A tyrosine on a loop of the target lies against the nanobody's framework and two of its binding loops at once, and it makes a good landmark for this site. The target is a DUF1801 domain-containing protein from Actinomycetes. All the structures and outcomes that follow are model predictions, and none has been tested in an experiment.

Here is the target: MAPQFATIDDYIASYPDDVQSILEEVRRTIRSAVPAPGETISYAMPTITLDGKPLVYFAAWKQHIGLYPIPRADEATERDLAPYRSTKDTVKLPFDKPIPYDLVKRLAELLVTKRAENAD

And here is the starting nanobody: QVQLVESGGGLVQAGGSLRLSCAASGSSISDYAIGWYRQAPGKQRDFLAVILPDGETNYADSVKGRFTISRDNAKNTAYLQMNSLKVEDTAVYYCAALDLGLVGPEYWGQGTQVTVSS

Predicted structure:
Amino acid sequence: MAPQFATIDDYIASYPDDVQSILEEVRRTIRSAVPAPGETISYAMPTITLDGKPLVYFAAWKQHIGLYPIPRADEATERDLAPYRSTKDTVKLPFDKPIPYDLVKRLAELLVTKRAENAD
Amino acid sequence: QVQLVESGGGLVQAGGSLRLSCAASGSSISDYAIGWYRQAPGKQRDFLAVILPDGETNYADSVKGRFTISRDNAKNTAYLQMNSLKVEDTAVYYCAALDLGLVGPEYWGQGTQVTVSS
């Protein structure tokens, strides 16, 4: 694979300062929830890995941050997610509203839990 | 499970255009990220473009500005429009459906040959 950027640092550096700050905080927030997290670029998107395998992709688009994949959570979490849900397993965080970093962390924790359940 | 069949490959002169199709069956492609890849003889399979479930797209630098990925969910088909083709674009082209979930296999098509003559 020949990705557009070699590292998440290079990806983030390609954006304006305000978007860089958001991307760094999303990155830091996800990493804080993942035990021994790794990083890579997959599909030209920043990717946080767990045990060497992709766990979550995040990317800046014209007007929002996209998070992939965000599977169905419990009902309380889904109520909090409702304003941000898009198509299946996609969450959009608009730049023109405060980024809900506490929710980003909960989503990363959900993904870690689901990975452990699937590993059995 | 999704099955993918590529079509639209063939012989084209440099500077020309082709539109590849990736027809899916078994499941809706709206649940997947769809990617296009190519492999020239003796080389590794290279990523070209992705369209995410929400419609956002990314491209490899080698094809940005020349290739456009798109999707028609009603026809359960993804497309790769290839313009300004060069001899170095000669390869077998593959589409892939990716489940970006916690555990999900990649599904690949069998490939379609694109040959660009000078």

Residues are numbered sequentially along each chain, with no antibody numbering scheme. Our tyrosine is target Y43, touched by binder F47, N58 and L98. Nearby, the binder's CDR2 lies across target W61 and Y68. Each mutant is compared with the parent sequence, meaning the best design so far.

We begin with binder D31->K and L100->G, a pair that scores far below the parent sequence. In CDR3, L100 rests against target Y43, Y57 and Y68, and glycine gives up all three. In CDR1, the new lysine only grazes target K88, a like charge. Either swap could be costly, and this mutant cannot separate them.

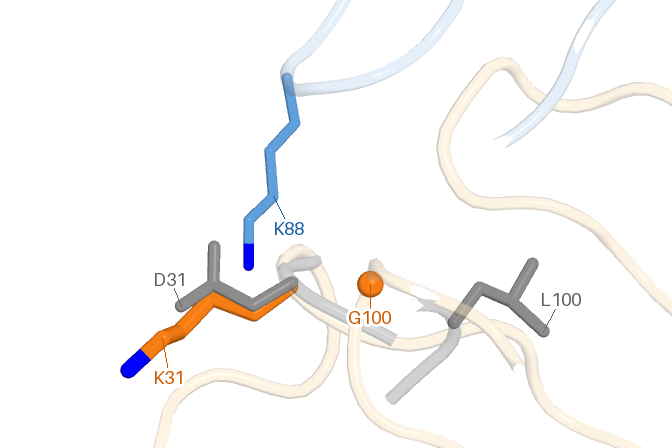
Binder L100->G and D31->K near target K88, with the old binder overlaid on the new pose; old side chains are gray, new ones orange and target residues blue. Each close-up shows one of several predicted models, with close polar atoms joined by dashes; the discussion ignores those that don't recur across predictions.

Next come D54->F and E56->D in CDR2, which are predicted to diminish binding sharply. Binder D54 normally hydrogen-bonds to target Y68 and lies against T90 and K92, while binder E56 leans on target W61. With both replaced, the nanobody cannot be placed with confidence.

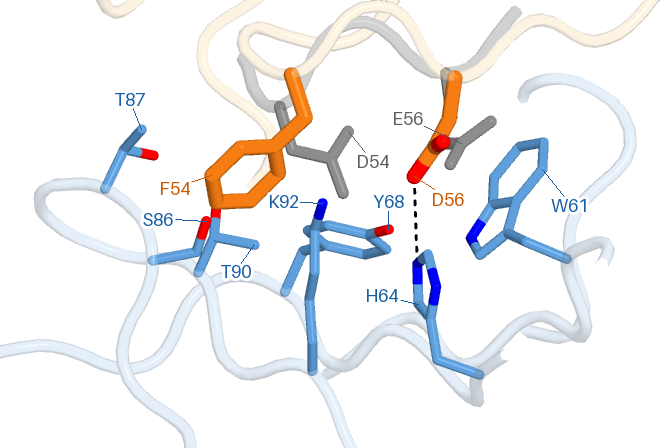
Binder D54->F and E56->D among target W61, Y68, T90 and K92.

In CDR3, V103->P scores above the parent sequence. The valine has no consistent contact, and the proline merely brushes target P54. That hardly explains the gain, though proline may help by stiffening the loop. We carry this swap forward.

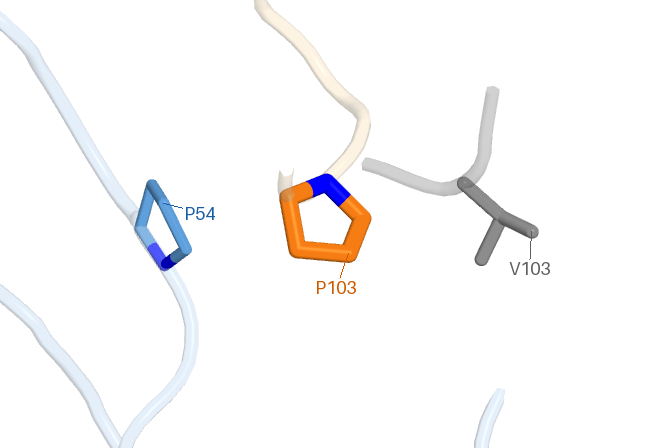
Binder V103->P near target P54, with the old binder overlaid on the new pose.

With Y59->I in CDR2, predicted binding is essentially unchanged. The tyrosine only skims target Q4 and the isoleucine makes no lasting contact, so little seems to be at stake. The parent sequence stays.

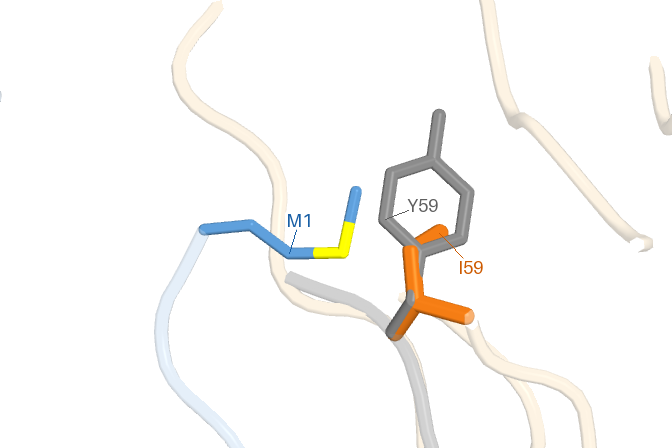
Binder Y59->I near target M1.

Now take D54->F alone, which scores far below the parent sequence. The phenylalanine still sits against target Y68, T90 and K92, but it cannot hydrogen-bond to Y68. Filling the space is apparently insufficient, and a small, acidic group seems better suited to a tyrosine hydroxyl with a lysine nearby.

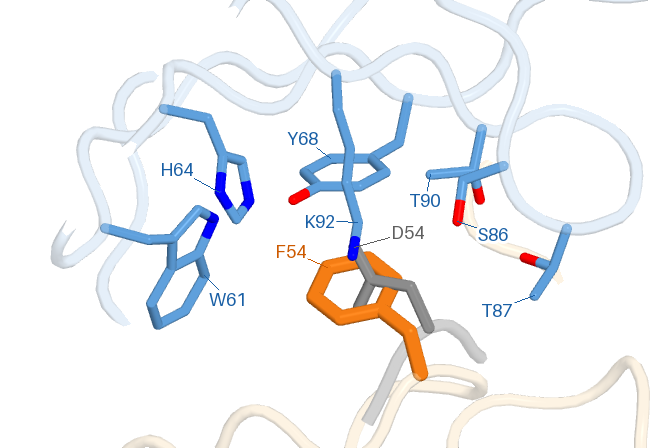
Binder D54->F beside target Y68, T90 and K92.

Two tryptophans in CDR2, T57->W and N58->W, are predicted to diminish binding greatly. Binder position 57 just grazes target W61 either way. Binder N58, however, hydrogen-bonds to the backbone of target Y43 and nestles against A44 and W61, and its replacement keeps none of this. Binder F47 also loses target Y43, suggesting that the added bulk fits poorly.

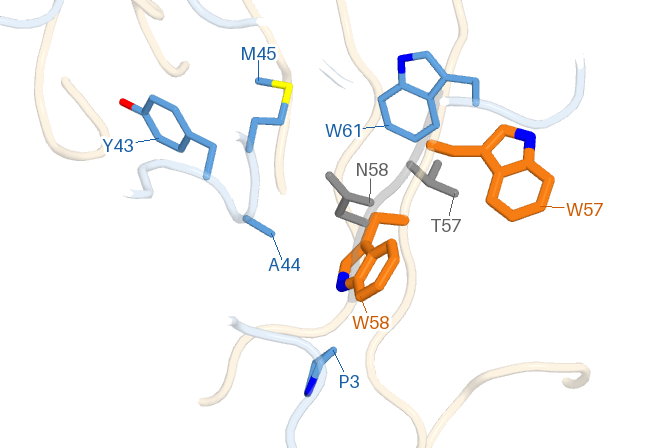
Binder N58->W and T57->W near target Y43, A44 and W61.

Pairing D54->F with E56->S also scores far below the parent sequence. No reliable pose emerges to replace the old contacts with target Y68 and W61. Since the phenylalanine is damaging by itself, we learn little about the serine.

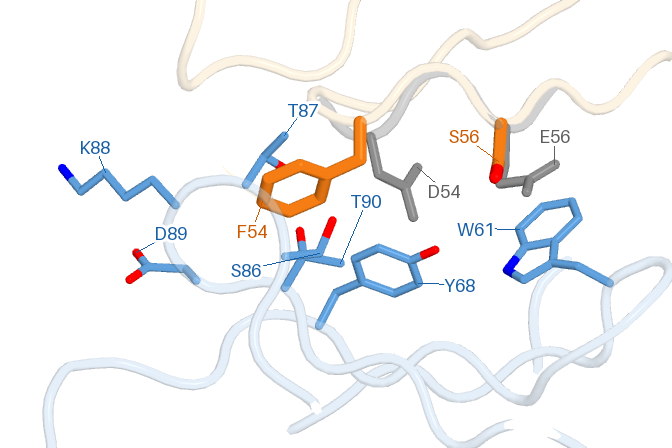
Binder D54->F and E56->S near target W61 and Y68, with the mutant overlaid on the earlier pose.

Back in CDR1, D31->V scores about level with the parent sequence and is not kept. The aspartate forms a salt bridge with target K88, and the valine has no stable contact. The bridge appears dispensable, perhaps because water competes for both charges. This also casts suspicion on the earlier loss of binder L100, although lysine at 31 could have its own cost.

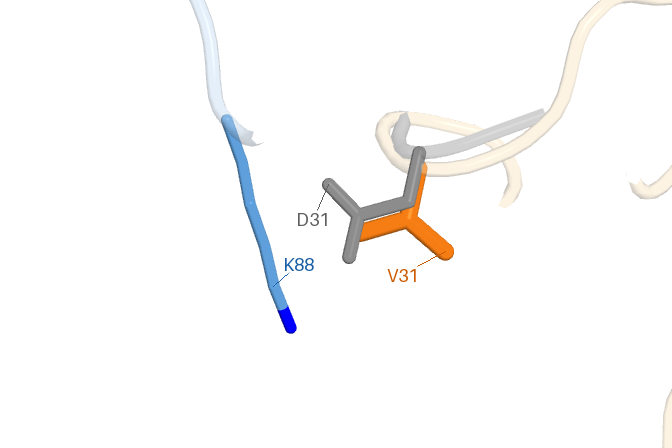
Binder D31->V near target K88.

Combining D54->F with P103->H is predicted to diminish binding severely. The histidine hydrogen-bonds to target Y57 and the backbone of P54, and also touches L55 and P69. But binder position 54 again loses its bond to target Y68, and binder L52 leaves target M45. The new CDR3 contacts do not rescue this mutant.

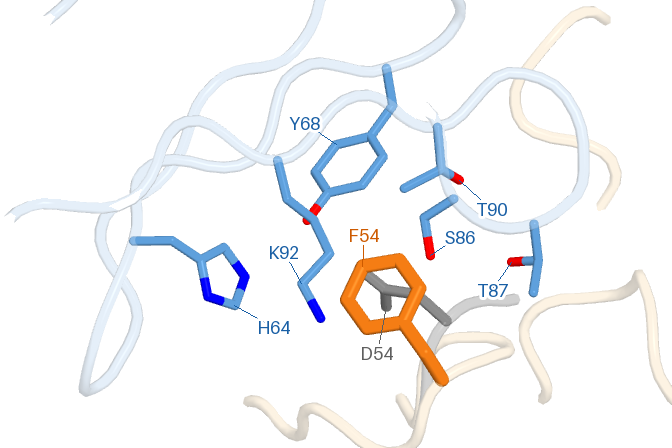
Binder D54->F among target Y68, S86, T90 and K92.

The CDR2 swaps E56->F and Y59->N score below the parent sequence. The phenylalanine keeps target W61 and adds H64, while the asparagine skims target Q4 as the tyrosine did. These contacts do not account for the drop, though losing a negative charge near target K92 might contribute.

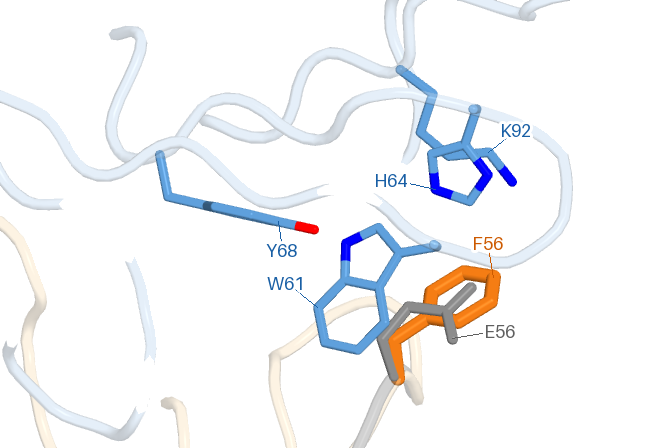
Binder E56->F near target W61, H64 and K92.

Together, Y59->I and G101->M are predicted to boost binding. In CDR3, methionine settles against target P69, which glycine hardly reaches. Binder V50 also gains target Y43, and binder P53 gains target T90. Because Y59->I alone made no real difference, the flexible, hydrophobic methionine probably supplies the benefit. Both swaps join the parent sequence.

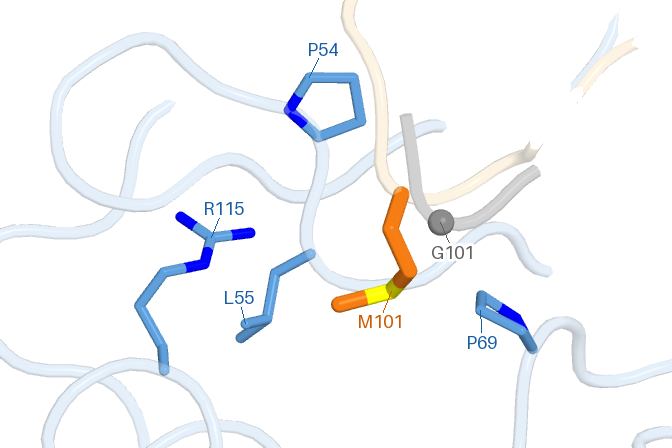
Binder G101->M near target P54, L55 and P69.

On that background, E56->W with N58->Y scores far lower. The original side chains both touch target W61, and the asparagine bonds to the backbone of target Y43. With two large rings in their place, the pose becomes uncertain, so crowding is only a guess.

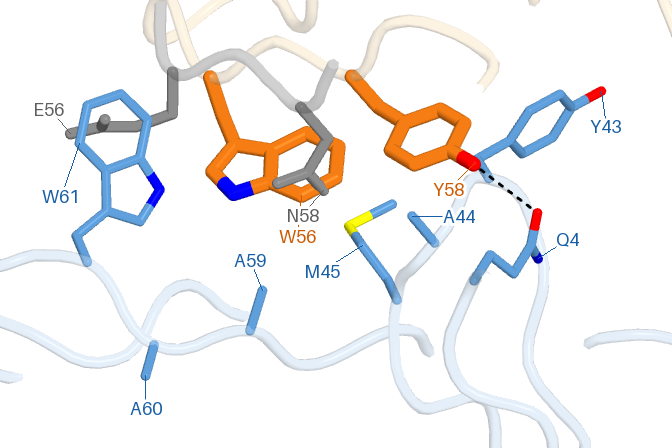
Binder E56->W and N58->Y near target Y43, A44 and W61.

The single swap M101->V is predicted to diminish binding a great deal. Valine still touches target P69, but binder D31 loses target K88 and binder D54 loses target T90. A short, branched side chain may seat the nanobody differently, so hydrophobicity alone does not seem to be enough.

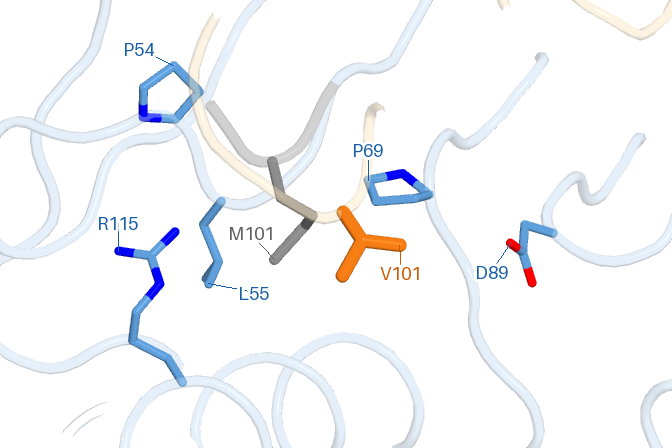
Binder M101->V near target P69.

With E56->T in CDR2 and L98->I in CDR3, the mutant scores well below the parent sequence, a large drop. The new residues keep target W61 and Y43, respectively. The changes lie elsewhere: binder L52 loses target W61, and binder D54 trades its hydrogen bond to target Y68 for a salt bridge with K92. That trade may be a poor one, but we cannot assign it to either swap.

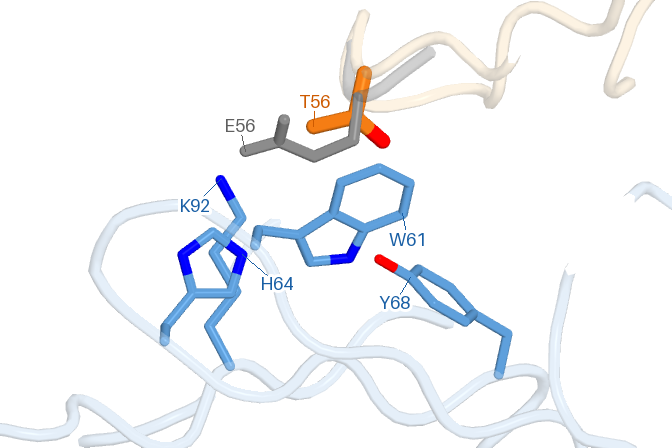
Binder E56->T near target W61, Y68 and K92.

What about E56->I with N58->D? These swaps are predicted to diminish binding heavily, and they leave no trustworthy pose against target W61 and Y43. Aspartate resembles asparagine in shape but lacks its hydrogen-bond donor, which could matter beside the target backbone. The isoleucine may be equally responsible.

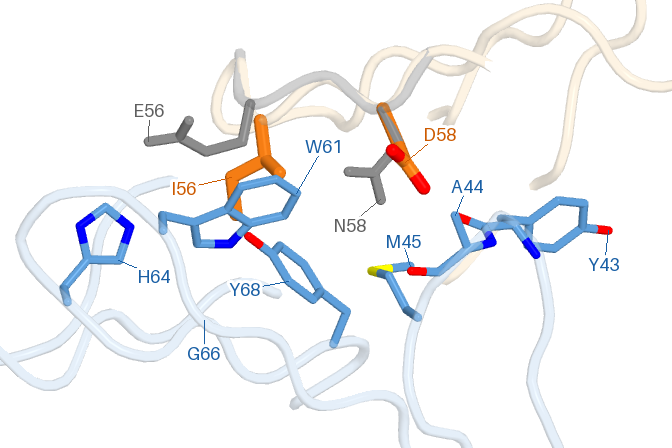
Binder E56->I and N58->D near target Y43 and W61, with the mutant overlaid on the earlier pose.

By itself, D54->Y scores far below the parent sequence. The tyrosine hydrogen-bonds to target T87 and touches T90, but gives up Y68 and K92. Binder E56 picks up a salt bridge to target K92, without making good the loss. Both aromatic replacements at 54 thus forfeit the bond to target Y68, which supports its importance.

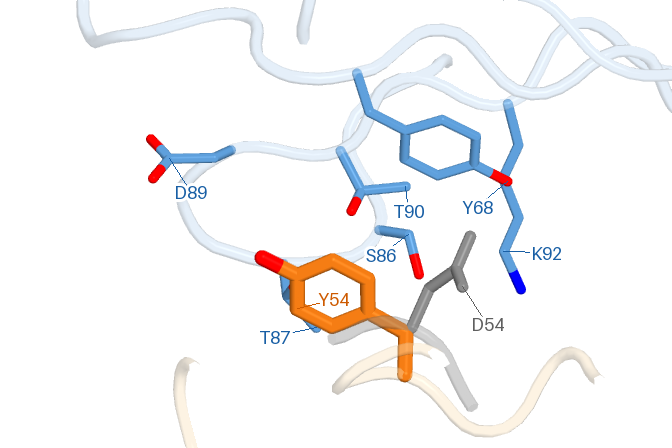
Binder D54->Y near target Y68, T87, T90 and K92.

For E56->S with N58->E, we again see a score far below the parent sequence. The swaps shorten one neighbor of target W61 and make the other longer and charged. The resulting pose is too doubtful to tell us which matters.

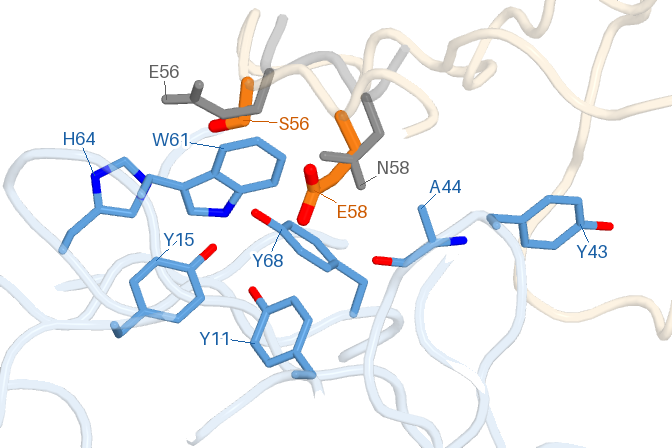
Binder E56->S and N58->E near target Y43, A44 and W61.

Putting N58->E with M101->G is predicted to diminish binding steeply. The glutamate keeps target A44 but loses W61 and the backbone bond to Y43, while glycine scarcely reaches target P69. The whole nanobody shifts, and binder F47 slides off target Y43. With two sites altered, either could drive the movement.

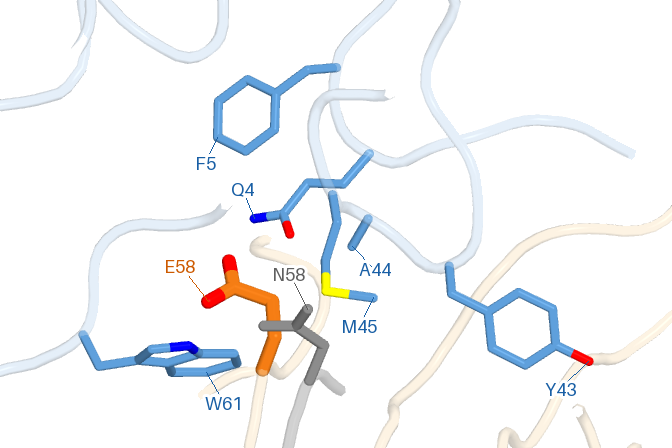
Binder N58->E near target Y43, A44 and W61.

The pair G35->P in CDR1 and L98->Q in CDR3 scores above the parent sequence. Proline meets target Y43, where glycine had no regular contact. Glutamine keeps the leucine's contact with that tyrosine and adds a hydrogen bond, a sensible match for an aromatic ring bearing a hydroxyl. Binder M101 also reaches target P71, and binder P103 reaches target K53. The swaps share the credit, and both are kept.

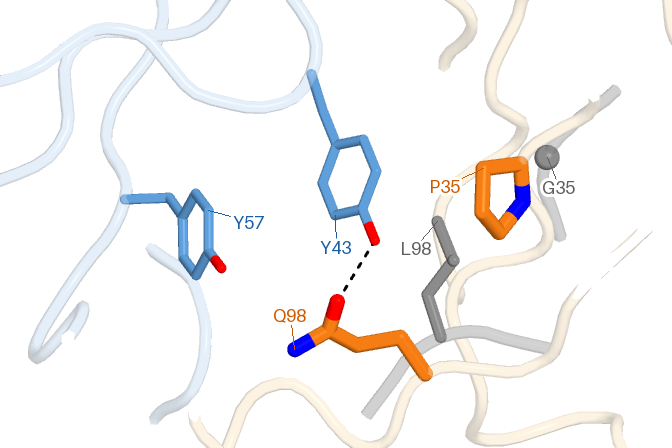
Binder L98->Q and G35->P near target Y43 and Y57.

That mutant is the best design overall. It carries G35->P, Y59->I, L98->Q, G101->M and V103->P, has a confidently modelled interface, and scores far above the starting nanobody.

Its sequence is: QVQLVESGGGLVQAGGSLRLSCAASGSSISDYAIPWYRQAPGKQRDFLAVILPDGETNIADSVKGRFTISRDNAKNTAYLQMNSLKVEDTAVYYCAAQDLMLPGPEYWGQGTQVTVSS

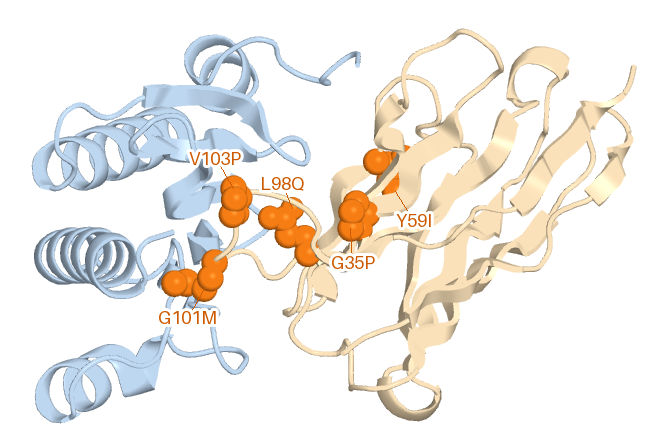
The whole final complex, with the target pale blue, the binder pale orange and the side chains that differ from the start as orange spheres.

So what does this target want? The predictions favor surrounding target Y43 with nonpolar surface from binder P35, F47 and V50, together with hydrogen bonds from binder Q98 and, to the backbone, N58. They favor a small, acidic D54 bonded to target Y68, with binder L52, E56 and N58 against target W61. In CDR3, they favor leucine at 100 among the target's tyrosines, a long, flexible methionine at 101 against target P69, P71 and L111, and proline at 103. Binder positions 31 and 59 appear more forgiving.

The predictions argue against aromatic rings at binder position 54 and valine at 101. They also discourage replacing binder E56, N58 or L100, although those were only ever changed alongside other swaps. On this surface, new contacts generally score poorly when they come at the expense of the CDR2 hydrogen bonds.